# Shaping a nanobody against HigA

HigA is the antidote protein of a bacterial toxin–antitoxin addiction module. The site considered here lies mostly on its helices and combines hydrophobic side chains with charged ones.

Target sequence, possibly a single domain: MQMMAVHPGRILKRELTARSLSANQLALSLRLPSGRITDILNEKRGISPDTALRLARYFGNTARFWLDLQTAYELALAERENGARIAEEVKPSEAA

Starting nanobody (VHH): QVQLQESGGGLVQPGGSLRLSCAASGFDLDEFYQSWVRQAPGEGREWVSDILPEVGLTFYADSVKGRFTIARDNVKNTLYLLMDSLKSDDTAVYYCARSKGLRPYGNTSGYDHWGQGTQVTVSS

Predicted complex (target, then binder):
């Protein structure tokens, strides 16, 4: 089954839209440069641990929520782009 | 009109398994955050699990992580909670609920629709 490679910026964009909040307004609230938020929303930049902590404090959820979104995206992308090559190059370990 | 209807609860021995279902009508499940929330007798509501709109990423309360699985069938428009390794502490009425947006962690307010609930009882 192919995993969906959904960037966490899509979830963040959905929340901003639902709240009628601009990227600049969010950046101001997070004390971050607006370009960083815009890049995340345009799926050009991932969510770092620092950004995850700021998002979690702002939205009232957890940094783990945002980092899990990022990890799921990165794994899905890596599996789609490199999975077959990795399966050919790397053999499972023999039991000890 | 929006409706959520749970089923599949019952009496089970410790260590047993159950699958809860939540049939949705009047809306598409994948357009909202979907949650399972439970309430033991005389206690407040406790968030159990979420599945996110569209992407389908899942999250669990620590008390159920590794034992419970939330799943969504968009064709049948039905939400599931697969419960394994059930314990007496899991005894509760289980509700499915939807939300338009993120809620604070563990917060059980902000759902705009709830089902009627289904009873799960774990006892020897």
């Amino acid at each position: 089954m192919q995993m969906m490679a959904v960037h966490p910026g899509r979830i963040l964009k959905r929340e901003l839209t639902a709240r009628s909040l601009s990227a600049n307004q969010l950046a101001l609230s997070l004390r971050l440069p607006s370009g960083r938020i815009t890049d995340i929303l345009n799926e050009k930049r991932g969510i770092s641990p620092d950004t995850a902590l700021r998002l979690a404090r702002y939205f009232g959820n957890t940094a783990r929520f945002w980092l899990d979104l990022q990890t799921a995206y990165e794994l899905a992308l890596a599996e789609r782009e490199n999975g077959a090559r990795i399966a050919e190059e790397v053999k499972p370990s023999e039991a000890a | 009109q929006v409706q959520l209807q749970e089923s599949g609860g019952g009496l089970v021995q410790p260590g047993g398994s159950l699958r809860l279902s939540c049939a949705a009508s009047g809306f598409d499940l994948d357009e909202f955050y979907q949650s399972w929330v439970r309430q033991a007798p005389g206690e407040g509501r406790e968030w159990v699990s979420d599945i996110l709109p569209e992407v389908g990423l899942t999250f669990y309360a620590d008390s159920v992580k590794g034992r419970f699985t939330i799943a969504r069938d968009n064709v049948k428009n039905t939400l599931y909670l697969l419960m394994d390794s059930l314990k007496s502490d899991d005894t509760a009425v289980y509700y499915c609920a939807r939300s338009k947006g993120l809620r604070p962690y563990g917060n059980t307010s902000g759902y705009d629709h709830w089902g009627q609930g289904t009873q799960v009882t774990v006892s020897s």

Numbering runs sequentially along each chain and follows no antibody scheme. The site takes in target V6, the helical stretch R10–R19 and the segment F59–L69. Below, target residues are marked as such, and all others belong to the binder, whose binding loops are CDR1, CDR2 and CDR3.

All structures and outcomes here come from computation, with no affinity ever measured. Each step mutates the parent, meaning the best design so far, and only improvements are carried forward.

## The CDR1 and CDR2 face

Q: Y33 hydrogen-bonds to target E15, and L52 rests against target I11 and F65. If Y33D+L52V were made, would binding suffer?

A: Yes, predicted binding suffers. No reliable pose emerges, but an aspartate may repel target E15, and the shorter valine may cover less hydrophobic surface.

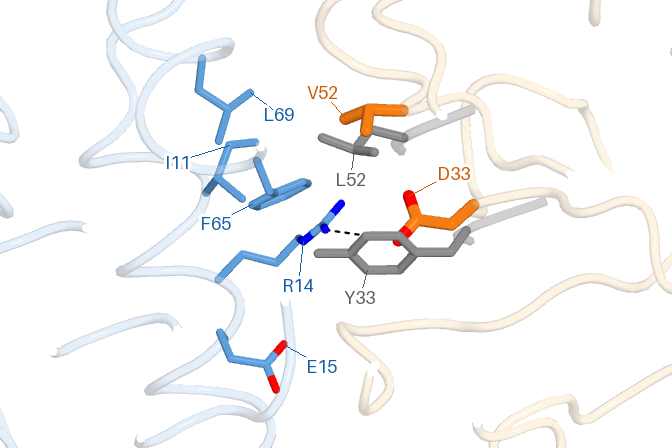
Y33D+L52V, with old side chains gray, new ones orange and target residues, including I11, E15 and F65, blue. These views use one predicted model apiece and draw its polar contacts as dashes; the text follows the consensus of the predictions, so the two can differ.

Q: P53 lies against target R14, and L57 against target L69 and A72. Does P53W+L57W sacrifice binding strength?

A: Yes, modelled strength drops. The binder's placement becomes uncertain, perhaps because two tryptophans are too bulky for this face.

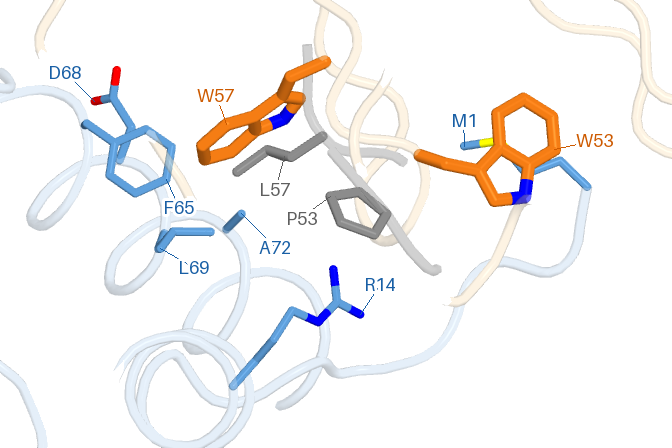
P53W+L57W with target R14, L69 and A72.

Q: I need a binder at least as good as the parent. Does Y33L+L57F clear that bar, given that Y33 bonds to target E15 and L57 touches target L69 and A72?

A: Yes, it roughly matches the parent in the prediction. L33 has no lasting contact, while F57 keeps leucine's partners and adds target V6. Either the hydrogen bond is dispensable or the larger ring offsets its loss.

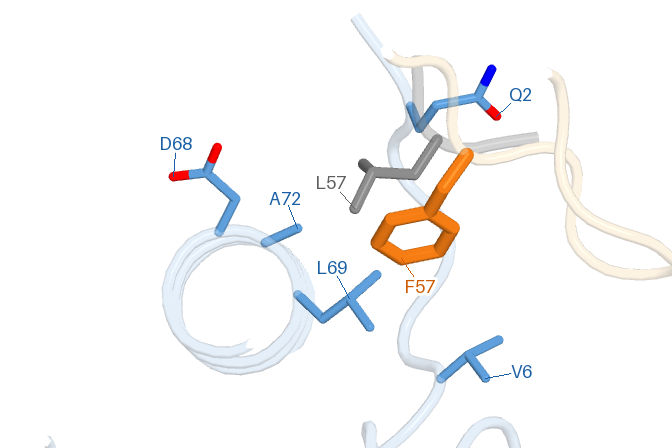
L57F among target V6, L69 and A72.

## CDR3 beside target E15 and R19

Q: G101 only grazes target E15. L102 bonds to that residue through its backbone and nestles against it and target F59, F65 and W66. With G101R+L102I, does the binder become less sticky?

A: No, it is predicted to be stickier, and this variant becomes the parent. R101 lies along target R19 despite their like charges. I102 adds a backbone hydrogen bond to target R19 and trades target F59 for N61. Elsewhere, L52 gains target L69, L57 gains target D68, and Y105 loses target N61. A closer fit around target R19 may explain the gain, though neither mutation can be credited alone.

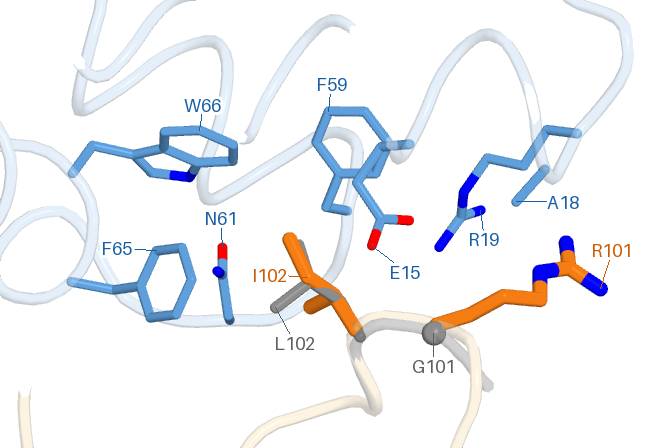
G101R+L102I with target E15, R19, F65 and W66.

Q: R101 leans on target R19, while Y105 touches target T62 and bonds backbone to backbone with target G60. If R101K+Y105D were made, would binding suffer?

A: No, computed binding holds about steady. K101 touches target A18 and R19, and D105 keeps only the backbone bond. Lysine probably stands in for arginine, and a backbone bond needs no aromatic ring.

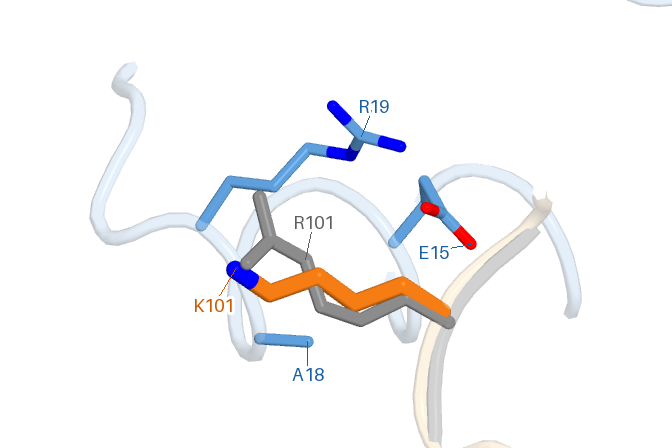
R101K beside target E15, A18 and R19.

## Around target R14, V6 and G60

Q: The backbone of E31 bonds to target R14, and L52 touches target F65 and L69. Does E31T+L52R sacrifice binding strength?

A: Yes, a great deal of predicted strength is lost. There is no dependable pose to inspect, but placing a charged arginine against a hydrophobic patch is a plausible cause.

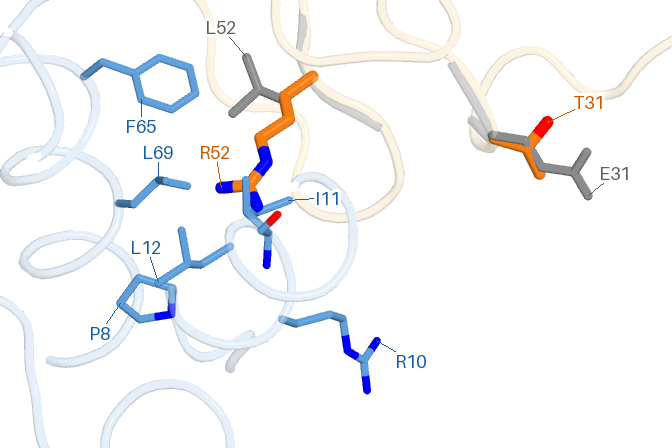
E31T+L52R laid onto the parent's pose, with target I11, F65 and L69.

Q: Y33 bonds to target E15, and E54 forms salt bridges with target R10 and R14. Is Y33V+E54D at least as good as the parent?

A: No, it falls far short in the prediction, and its pose is unresolved. Aspartate keeps the charge but may be too short to reach the arginines, and valine may leave a gap at position 33.

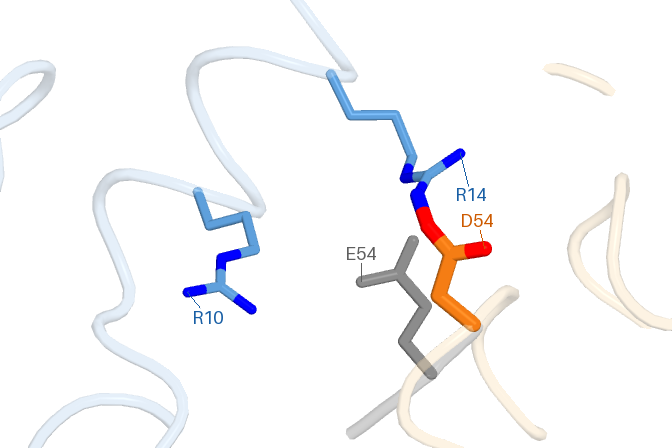
E54D with target R10 and R14.

Q: V55 touches target V6, and P104 sits against target G60. With V55Y+P104V, does the binder become less sticky?

A: Yes, it is modelled as less sticky. Y55 bonds to the backbone of target V6 and also reaches target L69 and A72. V104 still meets target G60, but I102 loses its bond to target R19. Losing proline's rigidity may cost more than the new contacts return.

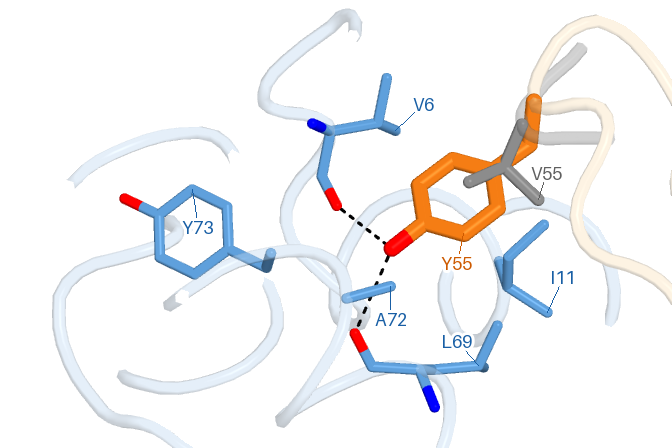
V55Y among target V6, L69 and A72.

Q: P53 rests on target R14. I102 touches target E15, N61, F65 and W66, with backbone bonds to target E15 and R19. If P53Y+I102Y were made, would binding suffer?

A: Yes, predicted binding suffers badly. Y53 meets target M1 instead, and Y102 loses target W66 and the bond to target R19. The links from E31 to target R14 and from E54 to target R10 also break, suggesting that one or both rings displace the loops.

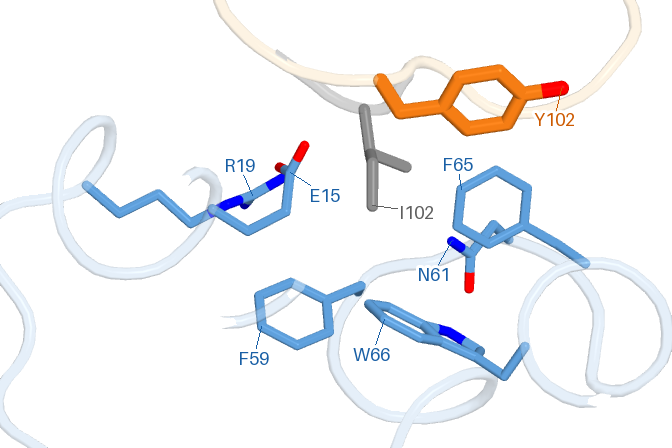
I102Y with target E15, N61, F65 and W66.

Q: P53 and R101 lie against target R14 and R19, respectively. Does P53D+R101D sacrifice binding strength?

A: Yes, computed strength falls sharply, leaving no trustworthy pose. Acids near arginines look attractive on paper, but loop shape and packing may matter more at these positions.

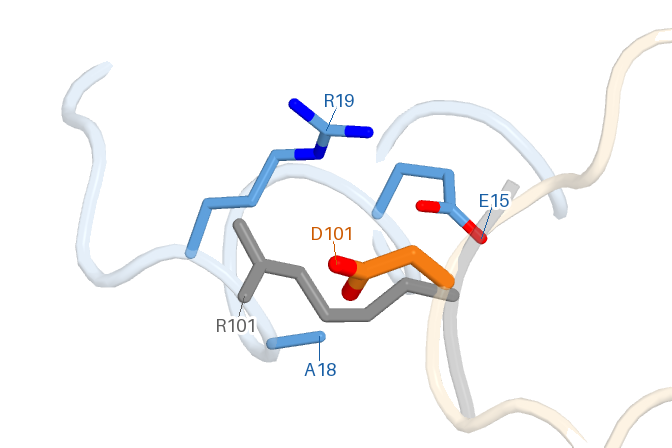
R101D with target E15, A18 and R19.

Q: P104 touches target G60, while Y105 bonds to that residue's backbone and touches target T62. Does P104Y+Y105S clear the bar set by the parent?

A: No, it is predicted to fall short. Both contacts with target G60 survive, yet R101 and I102 lose their hold on target R19. As with P104V, removing the proline may disturb the neighbouring stretch of CDR3.

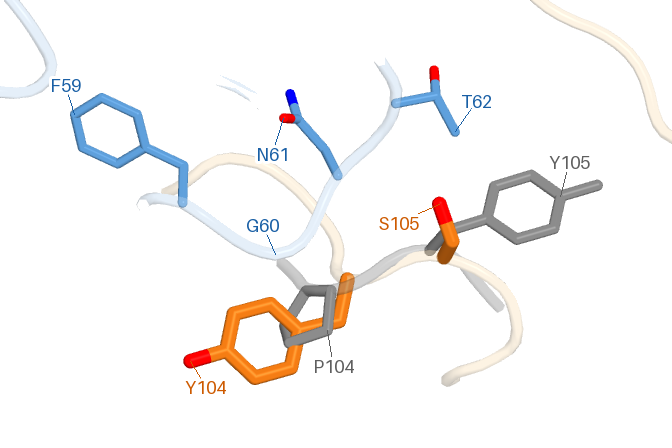
P104Y+Y105S beside target G60, N61 and T62.

Q: E31 bonds through its backbone to target R14, and Y33 bonds to target E15. With E31D+Y33F, does the binder become less sticky?

A: No, it is about equally sticky in the model. D31 keeps the backbone bond, F33 settles against target F65, and R101 gains target A18. Hydrophobic contact seems able to replace the tyrosine's hydrogen bond.

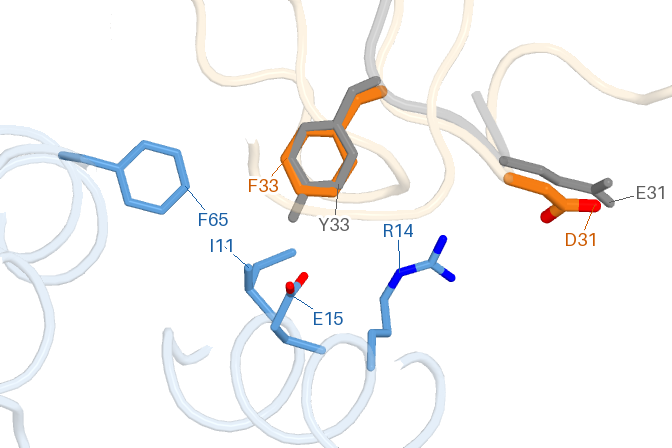
E31D+Y33F with target R14, E15 and F65.

Q: Y33 bonds to target E15, and P53 lies against target R14. If Y33V+P53E were made, would binding suffer?

A: Yes, binding is expected to suffer. Neither new residue holds a contact. V55 picks up target L69 as L52 loses it, while E31 loses its bond to target R14 and E54 its bridge to target R10. These wider changes suggest that the loops shift.

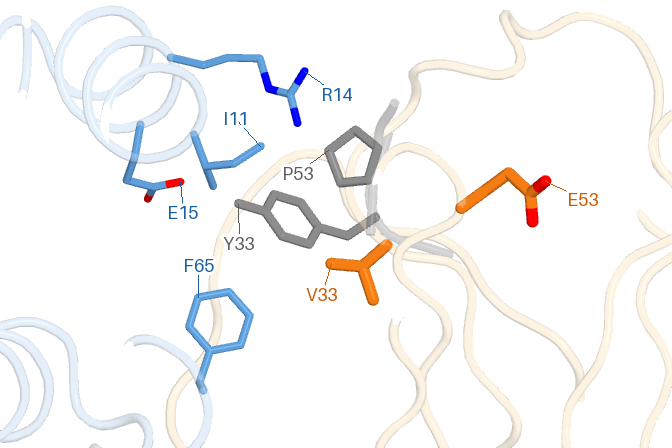
Y33V+P53E with target I11, R14 and E15.

## The target F65 patch and the CDR3 edge

Q: V55 touches target V6, and the binder's F59 lies against target F65 and D68. Does V55L+F59G sacrifice binding strength?

A: Yes, the predicted loss is large, and the binder cannot be placed with confidence. Glycine removes a whole aromatic ring from the interface, a likely cause, although V55L may contribute.

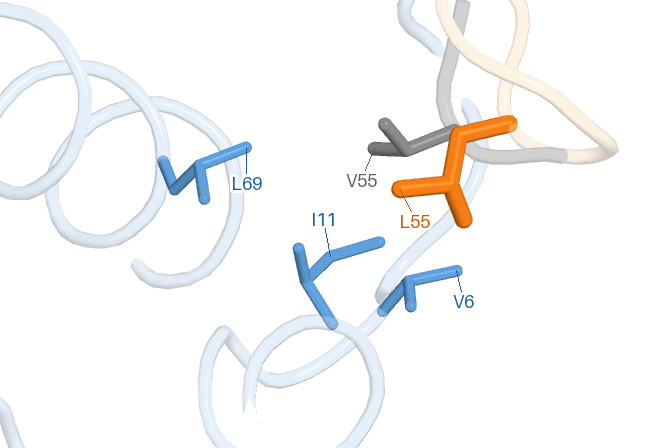
V55L with target V6, I11 and L69.

Q: P53 touches target R14, and Y105 meets target T62 and bonds to the backbone of target G60. Is P53G+Y105F at least as good as the parent?

A: No, its computed binding falls short. F105 keeps both contacts and adds target N61, and E54, V55 and R101 gain contacts too. However, G53 and E31 both lose target R14, perhaps because glycine loosens a turn that proline holds firm.

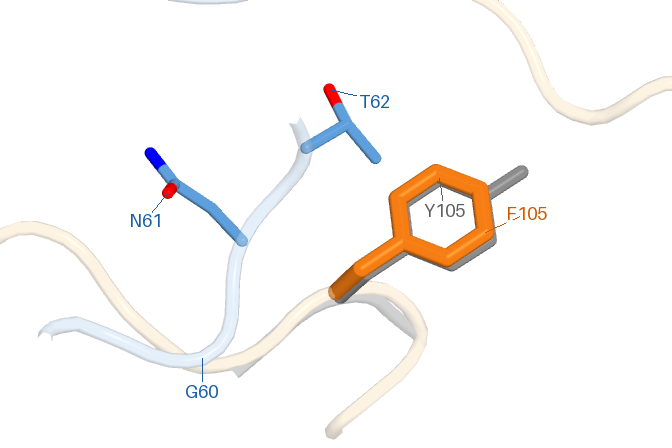
Y105F beside target G60, N61 and T62.

Q: L52 touches target F65 and L69, and the binder's F59 touches target F65 and D68. With L52I+F59Y, does the binder become less sticky?

A: No, it is predicted to be stickier, and both mutations pass into the parent. Both residues touch target F65, and Y59 hydrogen-bonds to target D68. V55 takes over target L69, while Y33 exchanges its bond to target E15 for contact with target F65. The gain could come from repacking, the new bond or both.

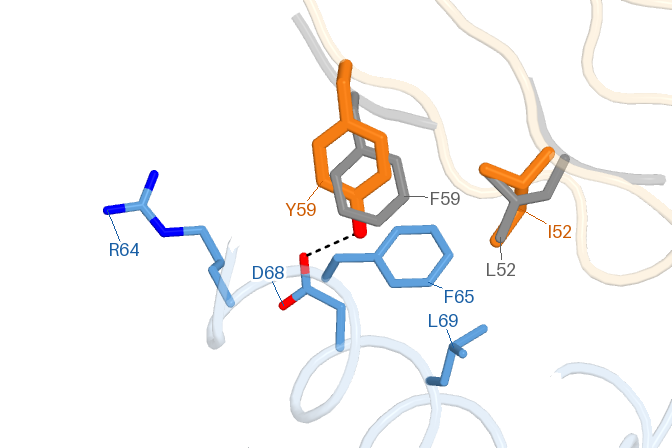
L52I+F59Y with target F65, D68 and L69.

Q: R101 now touches target A18 and R19 and bonds to the former's backbone, while P104 touches target G60. If R101H+P104E were made, would binding suffer?

A: Yes, modelled binding suffers. Both new residues keep the packing, but H101 lacks the bond to target A18. Histidine's shorter reach or the missing proline could be responsible.

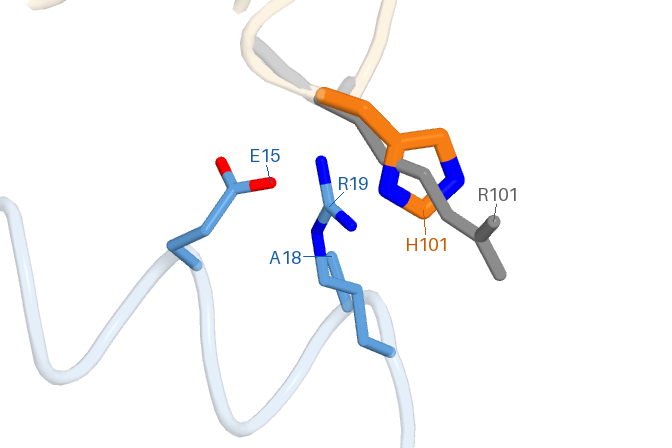
R101H beside target E15, A18 and R19.

Q: Y59 touches target F65 and bonds to target D68, whereas N107 has no regular partner on HigA. Does Y59F+N107S sacrifice binding strength?

A: No, predicted strength is essentially preserved. The restored phenylalanine still meets target F65, and S107 makes no lasting contact. The hydroxyl therefore seems optional, which hints that repacking around I52 matters in the earlier gain, unless N107S masks a loss.

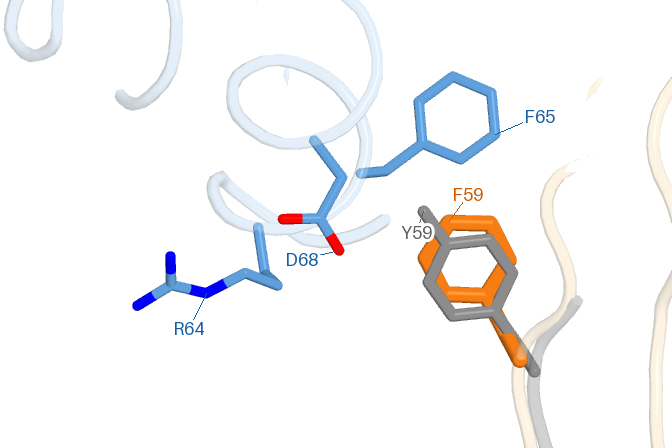
Y59F with target R64, F65 and D68.

Q: Q34 makes no stable contact with HigA, and K100 holds a positive charge near target R14. Does Q34M+K100D clear the bar set by the parent?

A: Yes, it surpasses the parent in predicted binding and replaces it. M34 also lacks a stable contact, D100 merely brushes target A18, and R101 stops resting on target R19. Direct contacts explain little here. Relief of charge repulsion is plausible, but M34 could also help from within the nanobody.

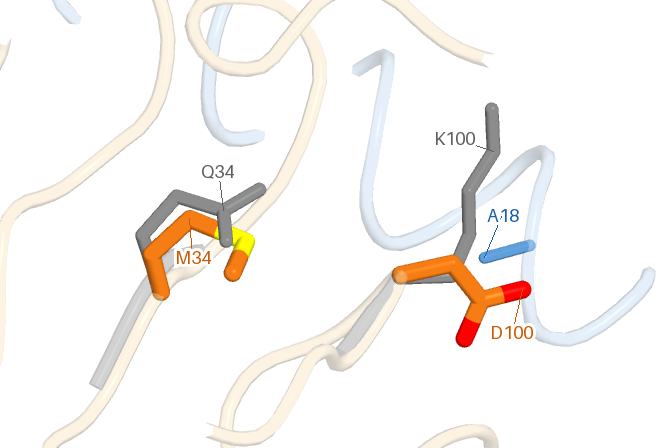
Q34M+K100D with target A18.

## What HigA wants from a binder

The best design overall carries Q34M+L52I+F59Y+K100D+G101R+L102I. It is predicted to bind far better than the start, with a confidently modelled interface.

Final sequence: QVQLQESGGGLVQPGGSLRLSCAASGFDLDEFYMSWVRQAPGEGREWVSDIIPEVGLTYYADSVKGRFTIARDNVKNTLYLLMDSLKSDDTAVYYCARSDRIRPYGNTSGYDHWGQGTQVTVSS

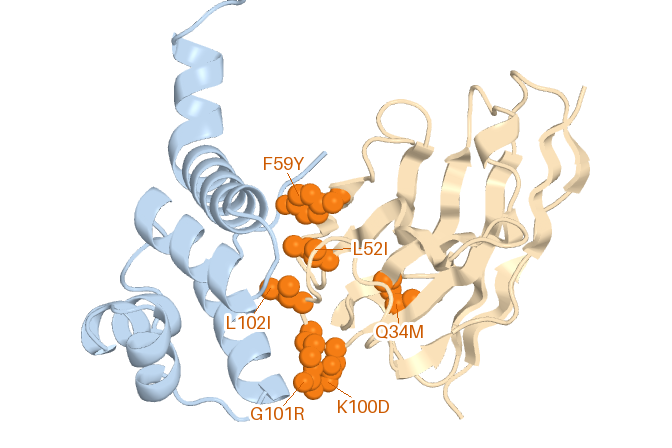
The whole final complex, with the target pale blue, the binder pale orange and side chains that differ from the start as orange spheres.

The predictions favor a hydrophobic centre around target F65, built from isoleucines at 52 and 102 and either phenylalanine or tyrosine at binder position 59. Position 33 accepts tyrosine, phenylalanine or leucine in the combinations tried. V55, along with leucine or phenylalanine at 57, extends this surface over target V6 and L69.

Around that centre, they favor E54 reaching target R10, a long arginine or lysine at 101 beside target A18, and aspartate over lysine at 100, tried only alongside M34. Backbone hydrogen bonds tie positions 31, 102 and 105 to the target, and the side chains at 31 and 105 appear to have some freedom.

They also favor keeping P53 and P104, since every variant lacking either ranks lower. They disfavor arginine or valine at 52, aspartate or valine at 33, a shortened acid at 54, glycine at 59 and tyrosine at 102. Because every step pairs two mutations, each of these single-position preferences remains an inference.